The starting design is a 90-residue minibinder that lays its first helix and three strands against its target, the bacterial 3-hydroxyacyl-(acyl-carrier-protein) dehydratase FabZ.

Target: MRFILVDTILELEPGKRITASKVLPASEELFRDHFPGFPVVPGVILTEMMAQAAGRCLDAEEAHPGRAMLGKINSATFREWVKPDQEIRLHATITQNRQSFATAECFAEVEGKQVCSAGLFFVFVPHEQFVVGHQDEILLTYWRTHPERRPKAR

Starting design: DSFAFFLFLLFRLLLRQILDKAADKGSKDKIEKPMKEFAKFLRKRGVPVTFSVEKFVVNDDEDGDTYEIFIIEIHAGGVSFTAVAVRKRQ

On the binder's helix, F5 and L9 rest on target I45, and R12 pairs with target E48. The strands cover target M69, G71, F121, V123 and V125, while binder D60, E62 and D63 gather around target R98. All structures and binding effects here are computed, not measured. Each design is made from the best so far, called the parent.

Binder S2 hydrogen-bonds to target E29, D60 pairs with target R98, and V84 touches target G71 and V123. Does S2N/D60E/V84T weaken or strengthen the association?

Result: It is predicted to weaken it. No reliable binding mode emerges, so contacts cannot identify the cause.

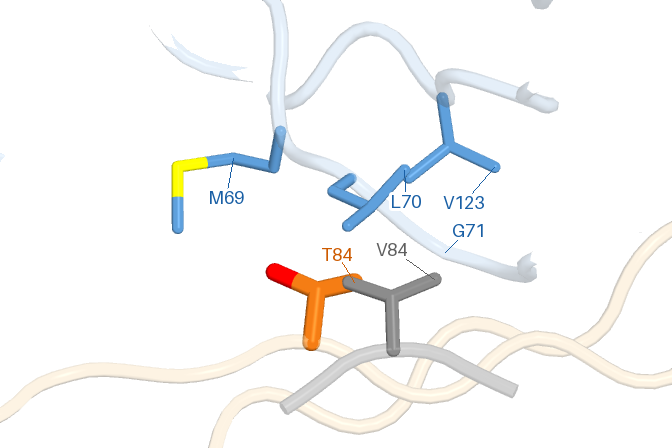
V84T near target M69, G71 and V123, with the old side chain gray, the new orange and target residues blue. Only one of the repeated predictions is pictured each time, with dashes for its possible hydrogen bonds; the discussion ignores those that don't recur across predictions.

Binder A4 grazes target M1 and F3, V58 rests on target S100, and E68 has no lasting contact. Will the target be bound less tightly after A4L/V58I/E68L?

Result: Yes, less tightly, by prediction. The binder's placement becomes uncertain, leaving the loss unexplained.

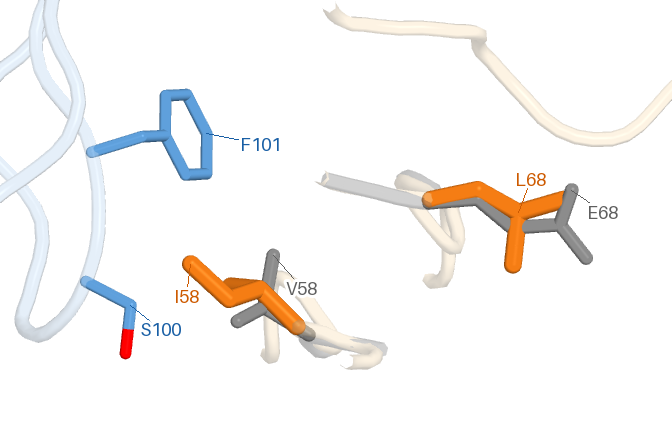
V58I and E68L overlaid on the parent's pose, with target S100 and F101.

Binder R16, on the first helix, hydrogen-bonds to the backbone of target G71, while L7 and S27 lack stable contacts. Is L7Y/R16M/S27A bad news for binding?

Result: No, it is very good news for predicted binding, and this becomes the parent. M16 nestles against target L70, G71 and I73, Y7 brushes target D33, and A27 stays clear. Binder S2 gains hydrogen bonds to target E28 and the E29 backbone. Flexible, nonpolar methionine plausibly suits its hydrophobic neighbours, though its contribution is not isolated.

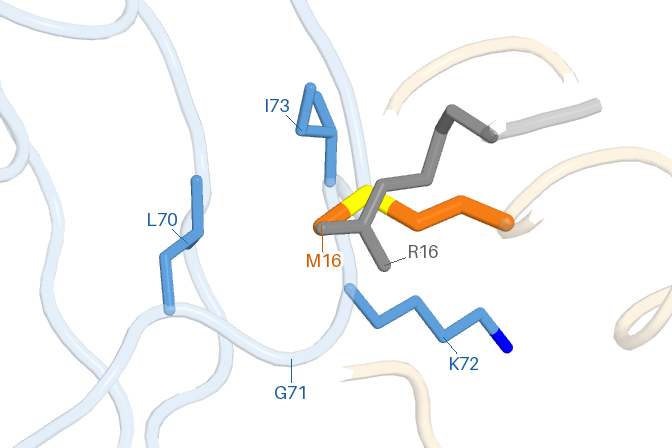
R16M beside target L70, G71, K72 and I73.

On the binder's third strand, V86 shares a backbone hydrogen bond with target G71 and touches target F121 and V123. F81 skims target M1, and F8 has no regular partner. What would you expect from F8E/F81Y/V86Q?

Result: Expect much weaker binding, with no dependable pose. Polar glutamine may be unwelcome against that nonpolar surface.

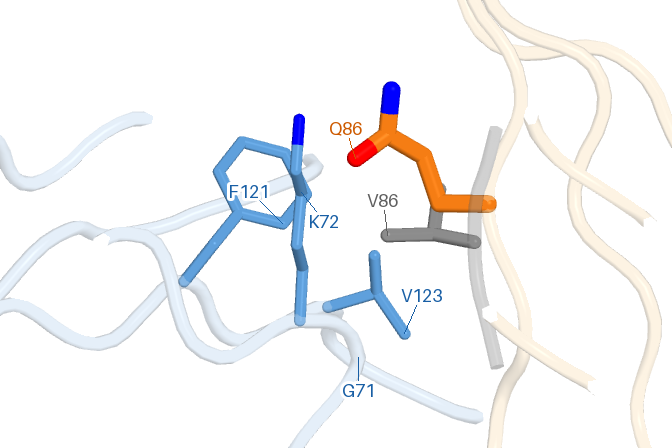
V86Q with target G71, K72, F121 and V123.

Along the binder's helix, F5 contacts target F3, L5 and E48, L10 touches target V44, and F8 is unengaged. What is the net effect of F5M/F8N/L10Y?

Result: A large net loss in predicted binding. M5 touches target F3 and I45, Y10 keeps target V44, and N8 stays unengaged. Binder S2 loses its recently gained hydrogen bonds, suggesting that the helix tip sits less well.

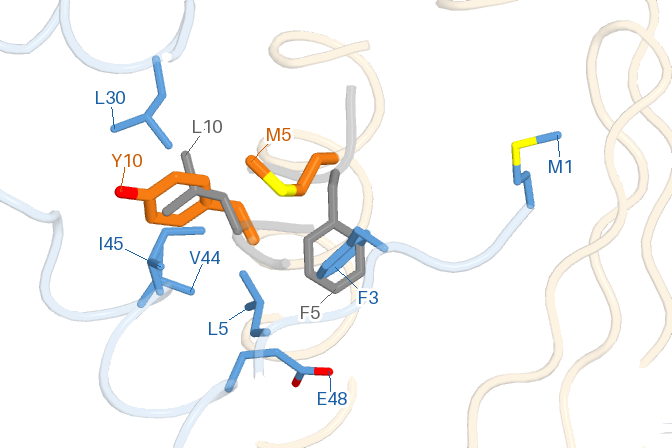
F5M and L10Y among target F3, L5, V44, I45 and E48.

Binder L9 lies against target V44, I45 and E48, while D1 and A85 graze target F3 and G71, respectively. Can D1E/L9I/A85R out-bind the parent?

Result: No, it is predicted to fall far short and finds no trustworthy placement. Isoleucine's branching may disturb the helix, or arginine may crowd the strand.

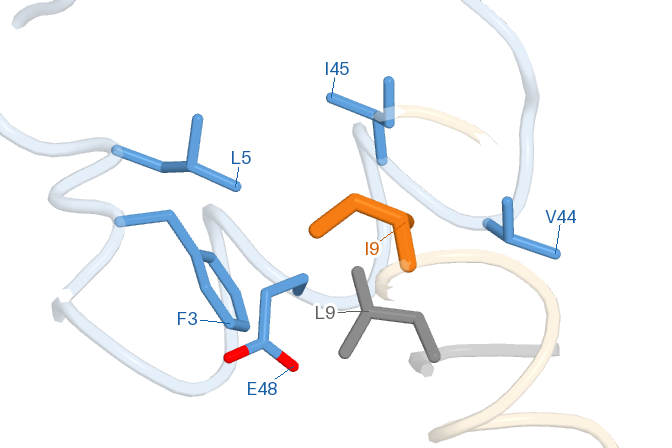
L9I facing target V44, I45 and E48.

On the binder's strands, V58 touches target S100, D60 pairs with target R98, and I71 rests on target V125. Does V58N/D60V/I71S weaken or strengthen the association?

Result: It greatly weakens the modelled association. V60 touches target S100 and F101, N58 only skims target S100, and S71 loses contact. Salt bridges from positions 60 and 62 to target R98 both vanish, so lost charge pairing and thinner packing probably share the blame.

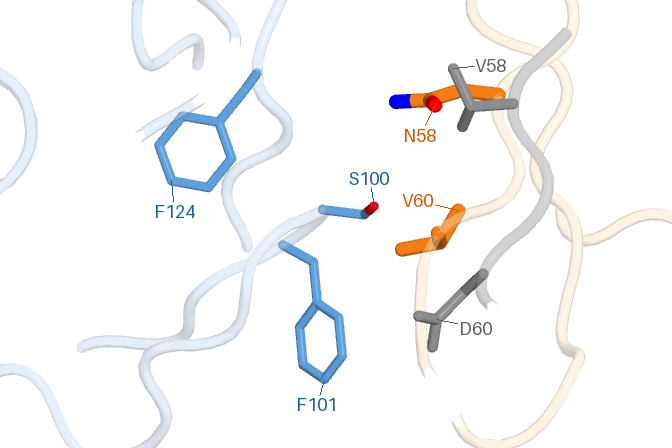
D60V and V58N near target S100 and F101, with the parent overlaid on the new pose.

Binder L9 sits against target V44, I45 and E48, F8 lacks a partner, and E54 brushes target Q129. Will the target be bound less tightly after F8H/L9E/E54Y?

Result: Yes, far less tightly in the prediction, with no reliable pose. Glutamate at position 9 would face nonpolar side chains and another acid, a likely mismatch.

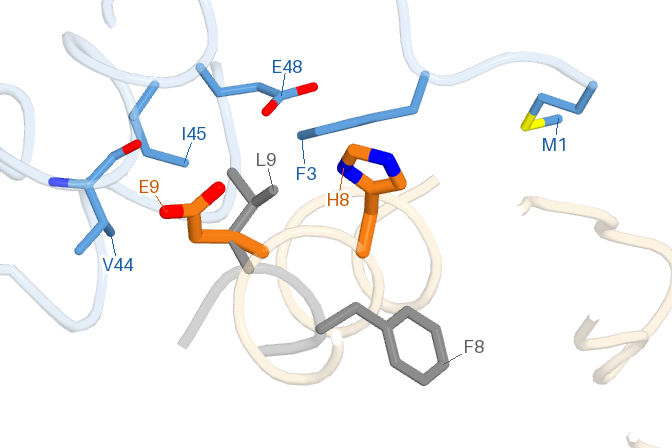
L9E and F8H with target F3, V44, I45 and E48.

Binder F3 spreads over target E29, L30, R32 and D33, A4 has no lasting contact, and E73 just reaches target Q129. Is F3I/A4L/E73K bad news for binding?

Result: No, the prediction is good news, and this becomes the parent. I3 keeps target E29 and L30, while L4 remains unengaged. K73 hydrogen-bonds to the side chain and backbone of target Q129, binder E54 also bonds to that glutamine, and binder F5 regains target I45. The added polar network may help, but no substitution can be credited alone.

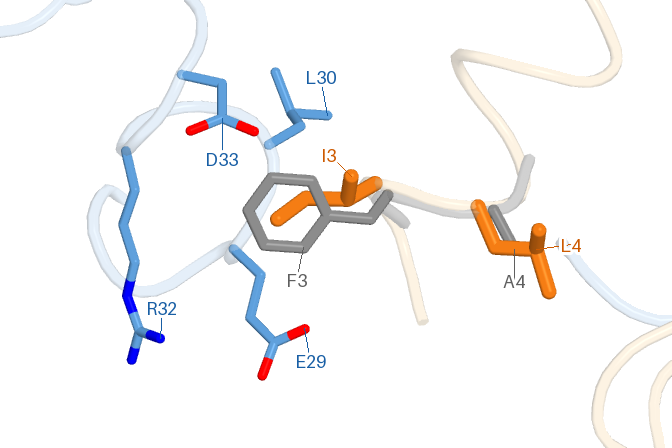
F3I and A4L near target E29, L30, R32 and D33.

Binder M16 lies along target L70 through I73, loop residue E62 pairs with target R98, and I69 touches target V123. What would you expect from M16N/E62V/I69L?

Result: Expect much weaker binding. N16 only grazes target G71, V62 touches target R98 without a salt bridge, and L69 keeps its contact. Binder V86 loses its backbone bond to target G71. Short, polar asparagine probably cannot cover the surface that methionine does.

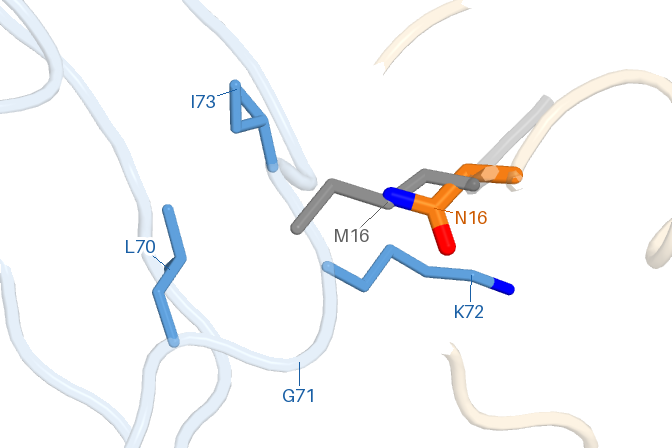
M16N beside target L70, G71, K72 and I73.

Binder M16 covers target L70 through I73, D20 pairs with target K72, and V84 touches target M69. What is the net effect of M16Q/D20E/V84I?

Result: A net loss in computed binding. Q16 hydrogen-bonds to the backbone of target L70 and G71, and I84 adds target G71 and V125, but E20 loses the salt bridge. The new contacts apparently cannot repay the lost packing and charge pair.

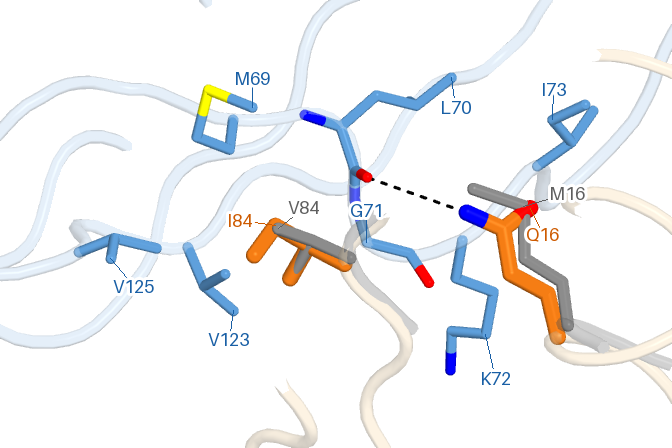
M16Q and V84I with target M69 through I73, V123 and V125.

Binder L10 touches target V44, L13 skims target V44 and I73, and E54 hydrogen-bonds to target Q129. Can L10Y/L13E/E54L out-bind the parent?

Result: No, it is predicted roughly to tie, and the parent stays. E13 settles against target V44 and I73, perhaps offsetting the fainter contacts of Y10 and L54.

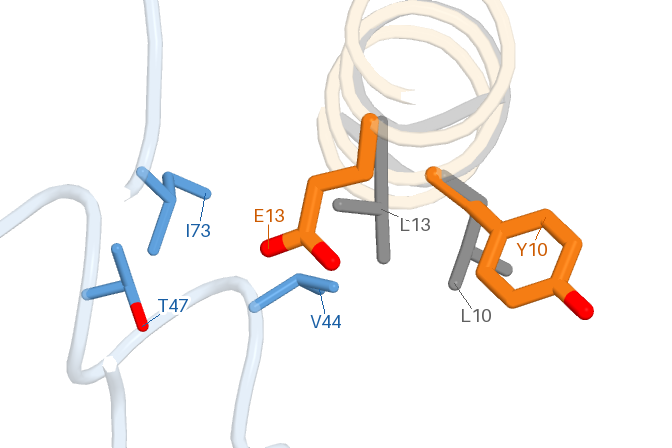
L13E and L10Y near target V44, T47 and I73.

Binder F5 and L9 together cover target F3, L5, V44, I45 and E48, while A85 grazes target G71. Does F5K/L9E/A85D weaken or strengthen the association?

Result: It sharply weakens the predicted association, and no convincing pose remains. As in the earlier design containing L9E, burying charge in a largely nonpolar patch is a likely cost.

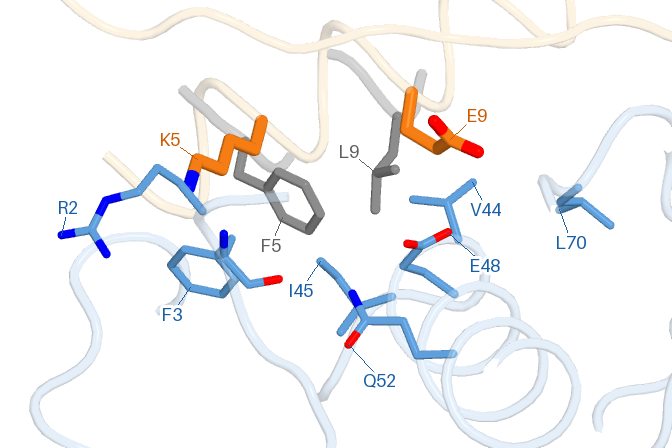
F5K and L9E overlaid on the parent's pose, with target F3, V44, I45 and E48.

Binder S2 hydrogen-bonds to target E28 and the backbone of target E29 and L30. L13 skims target V44 and I73, and D60 pairs with target R98. Will the target be bound less tightly after S2R/L13S/D60Q?

Result: Yes, less tightly, as modelled. R2 pairs with target E28 and bonds to the backbone of target I4, but approaches positively charged target K22. S13 stays peripheral, and Q60 loses the salt bridge. Repulsion and lost bonds may outweigh the gains.

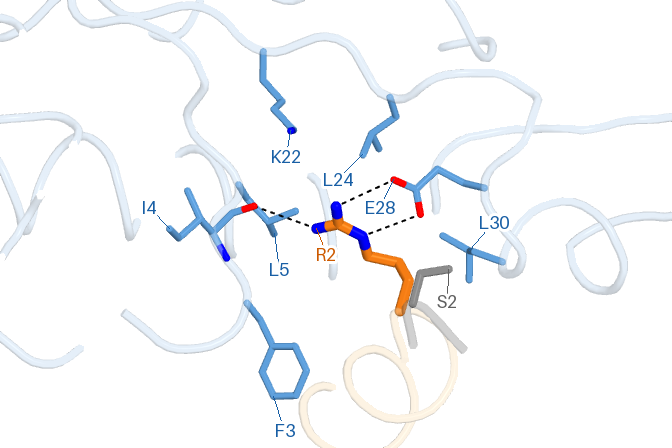
S2R among target I4, K22, E28 and L30.

Binder D1 lies near like-charged target E29, Y67 touches target F101 and F121, and V86 bonds to the backbone of target G71. Is D1H/Y67I/V86Y bad news for binding?

Result: Yes, very bad news in the prediction. H1 makes only glancing contacts, and I67 loses target F121. Y86 adds target K72 but gives up the backbone bond, perhaps because its bulk holds the strands apart.

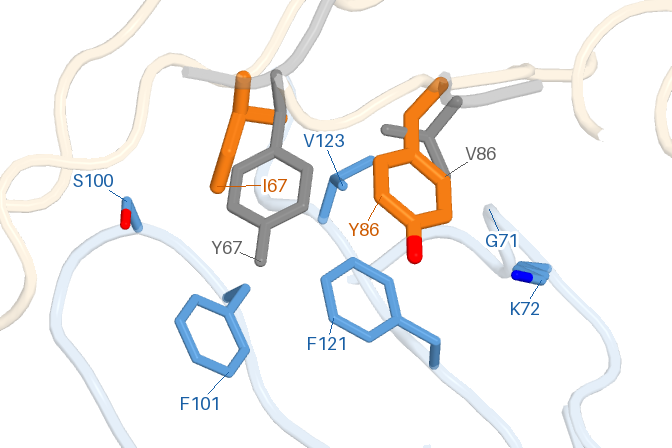
V86Y and Y67I with target G71, K72, F101 and F121.

Binder S2 hydrogen-bonds to target E28 through L30, I3 touches target E29 and L30, and I69 rests on target V123. What would you expect from S2V/I3V/I69F?

Result: Expect weaker binding. F69 adds target S100, but V3 loses target L30. V2 keeps its packing without the hydrogen bonds, suggesting that serine's hydroxyl is useful here.

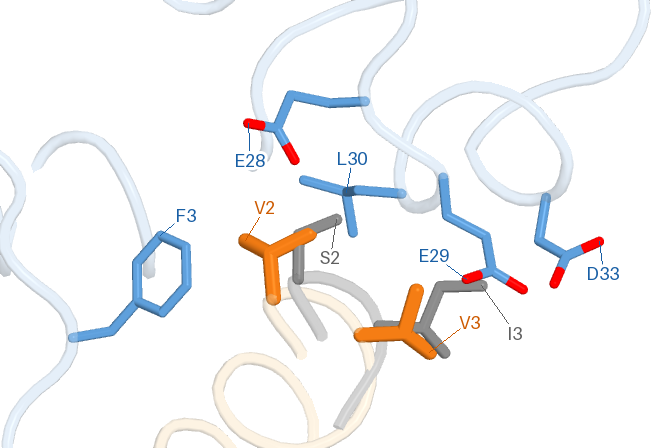
S2V and I3V near target F3, E28, E29 and L30.

Binder F5 contacts target F3, L5, I45 and E48, D60 pairs with target R98, and I71 touches target V125 and Q129. What is the net effect of F5W/D60N/I71N?

Result: A large net loss in predicted binding. W5 retains only target F3, N60 loses the salt bridge, and N71 trades its packing for a hydrogen bond to target Q129. Removing both the charge at 60 and the nonpolar group at 71 again appears costly.

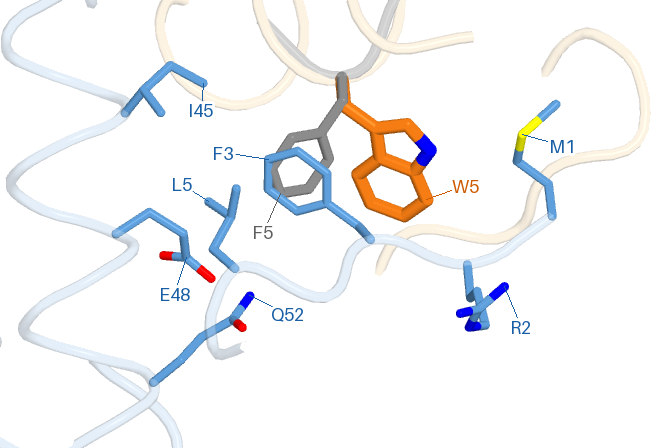
F5W with target F3, L5, I45 and E48.

Binder F5 covers target F3, L5, I45 and E48, the N59 backbone bonds to target S100, and K73 bonds to target Q129. Can F5Y/N59V/K73P out-bind the parent?

Result: No, predicted binding is about equal, and the parent stays. Y5 keeps only target F3, V59 brushes target S100, and P73 disengages. The contacts do not explain the tie, which cautions against treating those of F5 or K73 as essential.

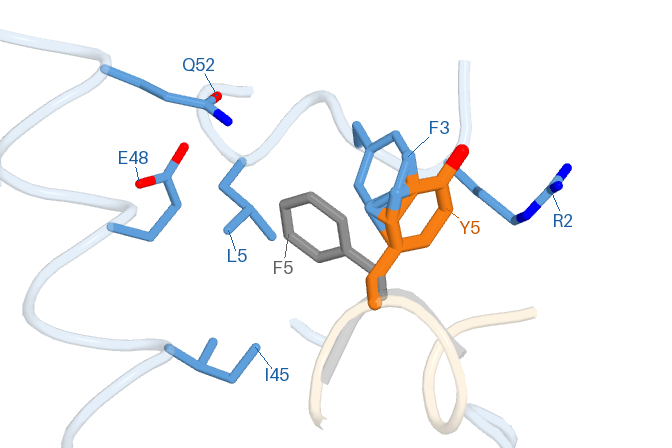
F5Y with target F3, L5, I45 and E48.

The best design carries F3I/A4L/L7Y/R16M/S27A/E73K. It has a confidently modelled interface and is predicted to bind far better than the start.

Final design: DSILFFYFLLFRLLLMQILDKAADKGAKDKIEKPMKEFAKFLRKRGVPVTFSVEKFVVNDDEDGDTYEIFIIKIHAGGVSFTAVAVRKRQ

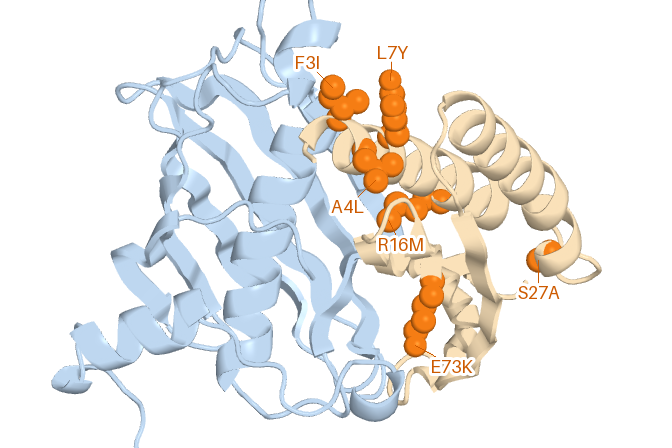
The final complex, with the target pale blue, the binder pale orange and side chains changed from the start as orange spheres.

The predictions favor a helix presenting nonpolar side chains: F6 and L9 around target V44, and M16 along target L70 through I73. Position 5 accommodates phenylalanine or, apparently, tyrosine. On the strands, they favor aromatic Y67 against target F101 and F121, aliphatic I69 and I71 on target V123 and V125, and compact V86 with its backbone bonded to target G71.

Around this core, they favor a small hydrogen-bonding residue at position 2, acids at 60 and 62 facing target R98, and aspartate at 20 facing target K72. Bonds to target Q129 look more negotiable. They disfavor charge at 9, polar replacements at 16 and 71, larger side chains at 86, and neutralizing 60. Because every design changes three residues together, each preference remains an inference.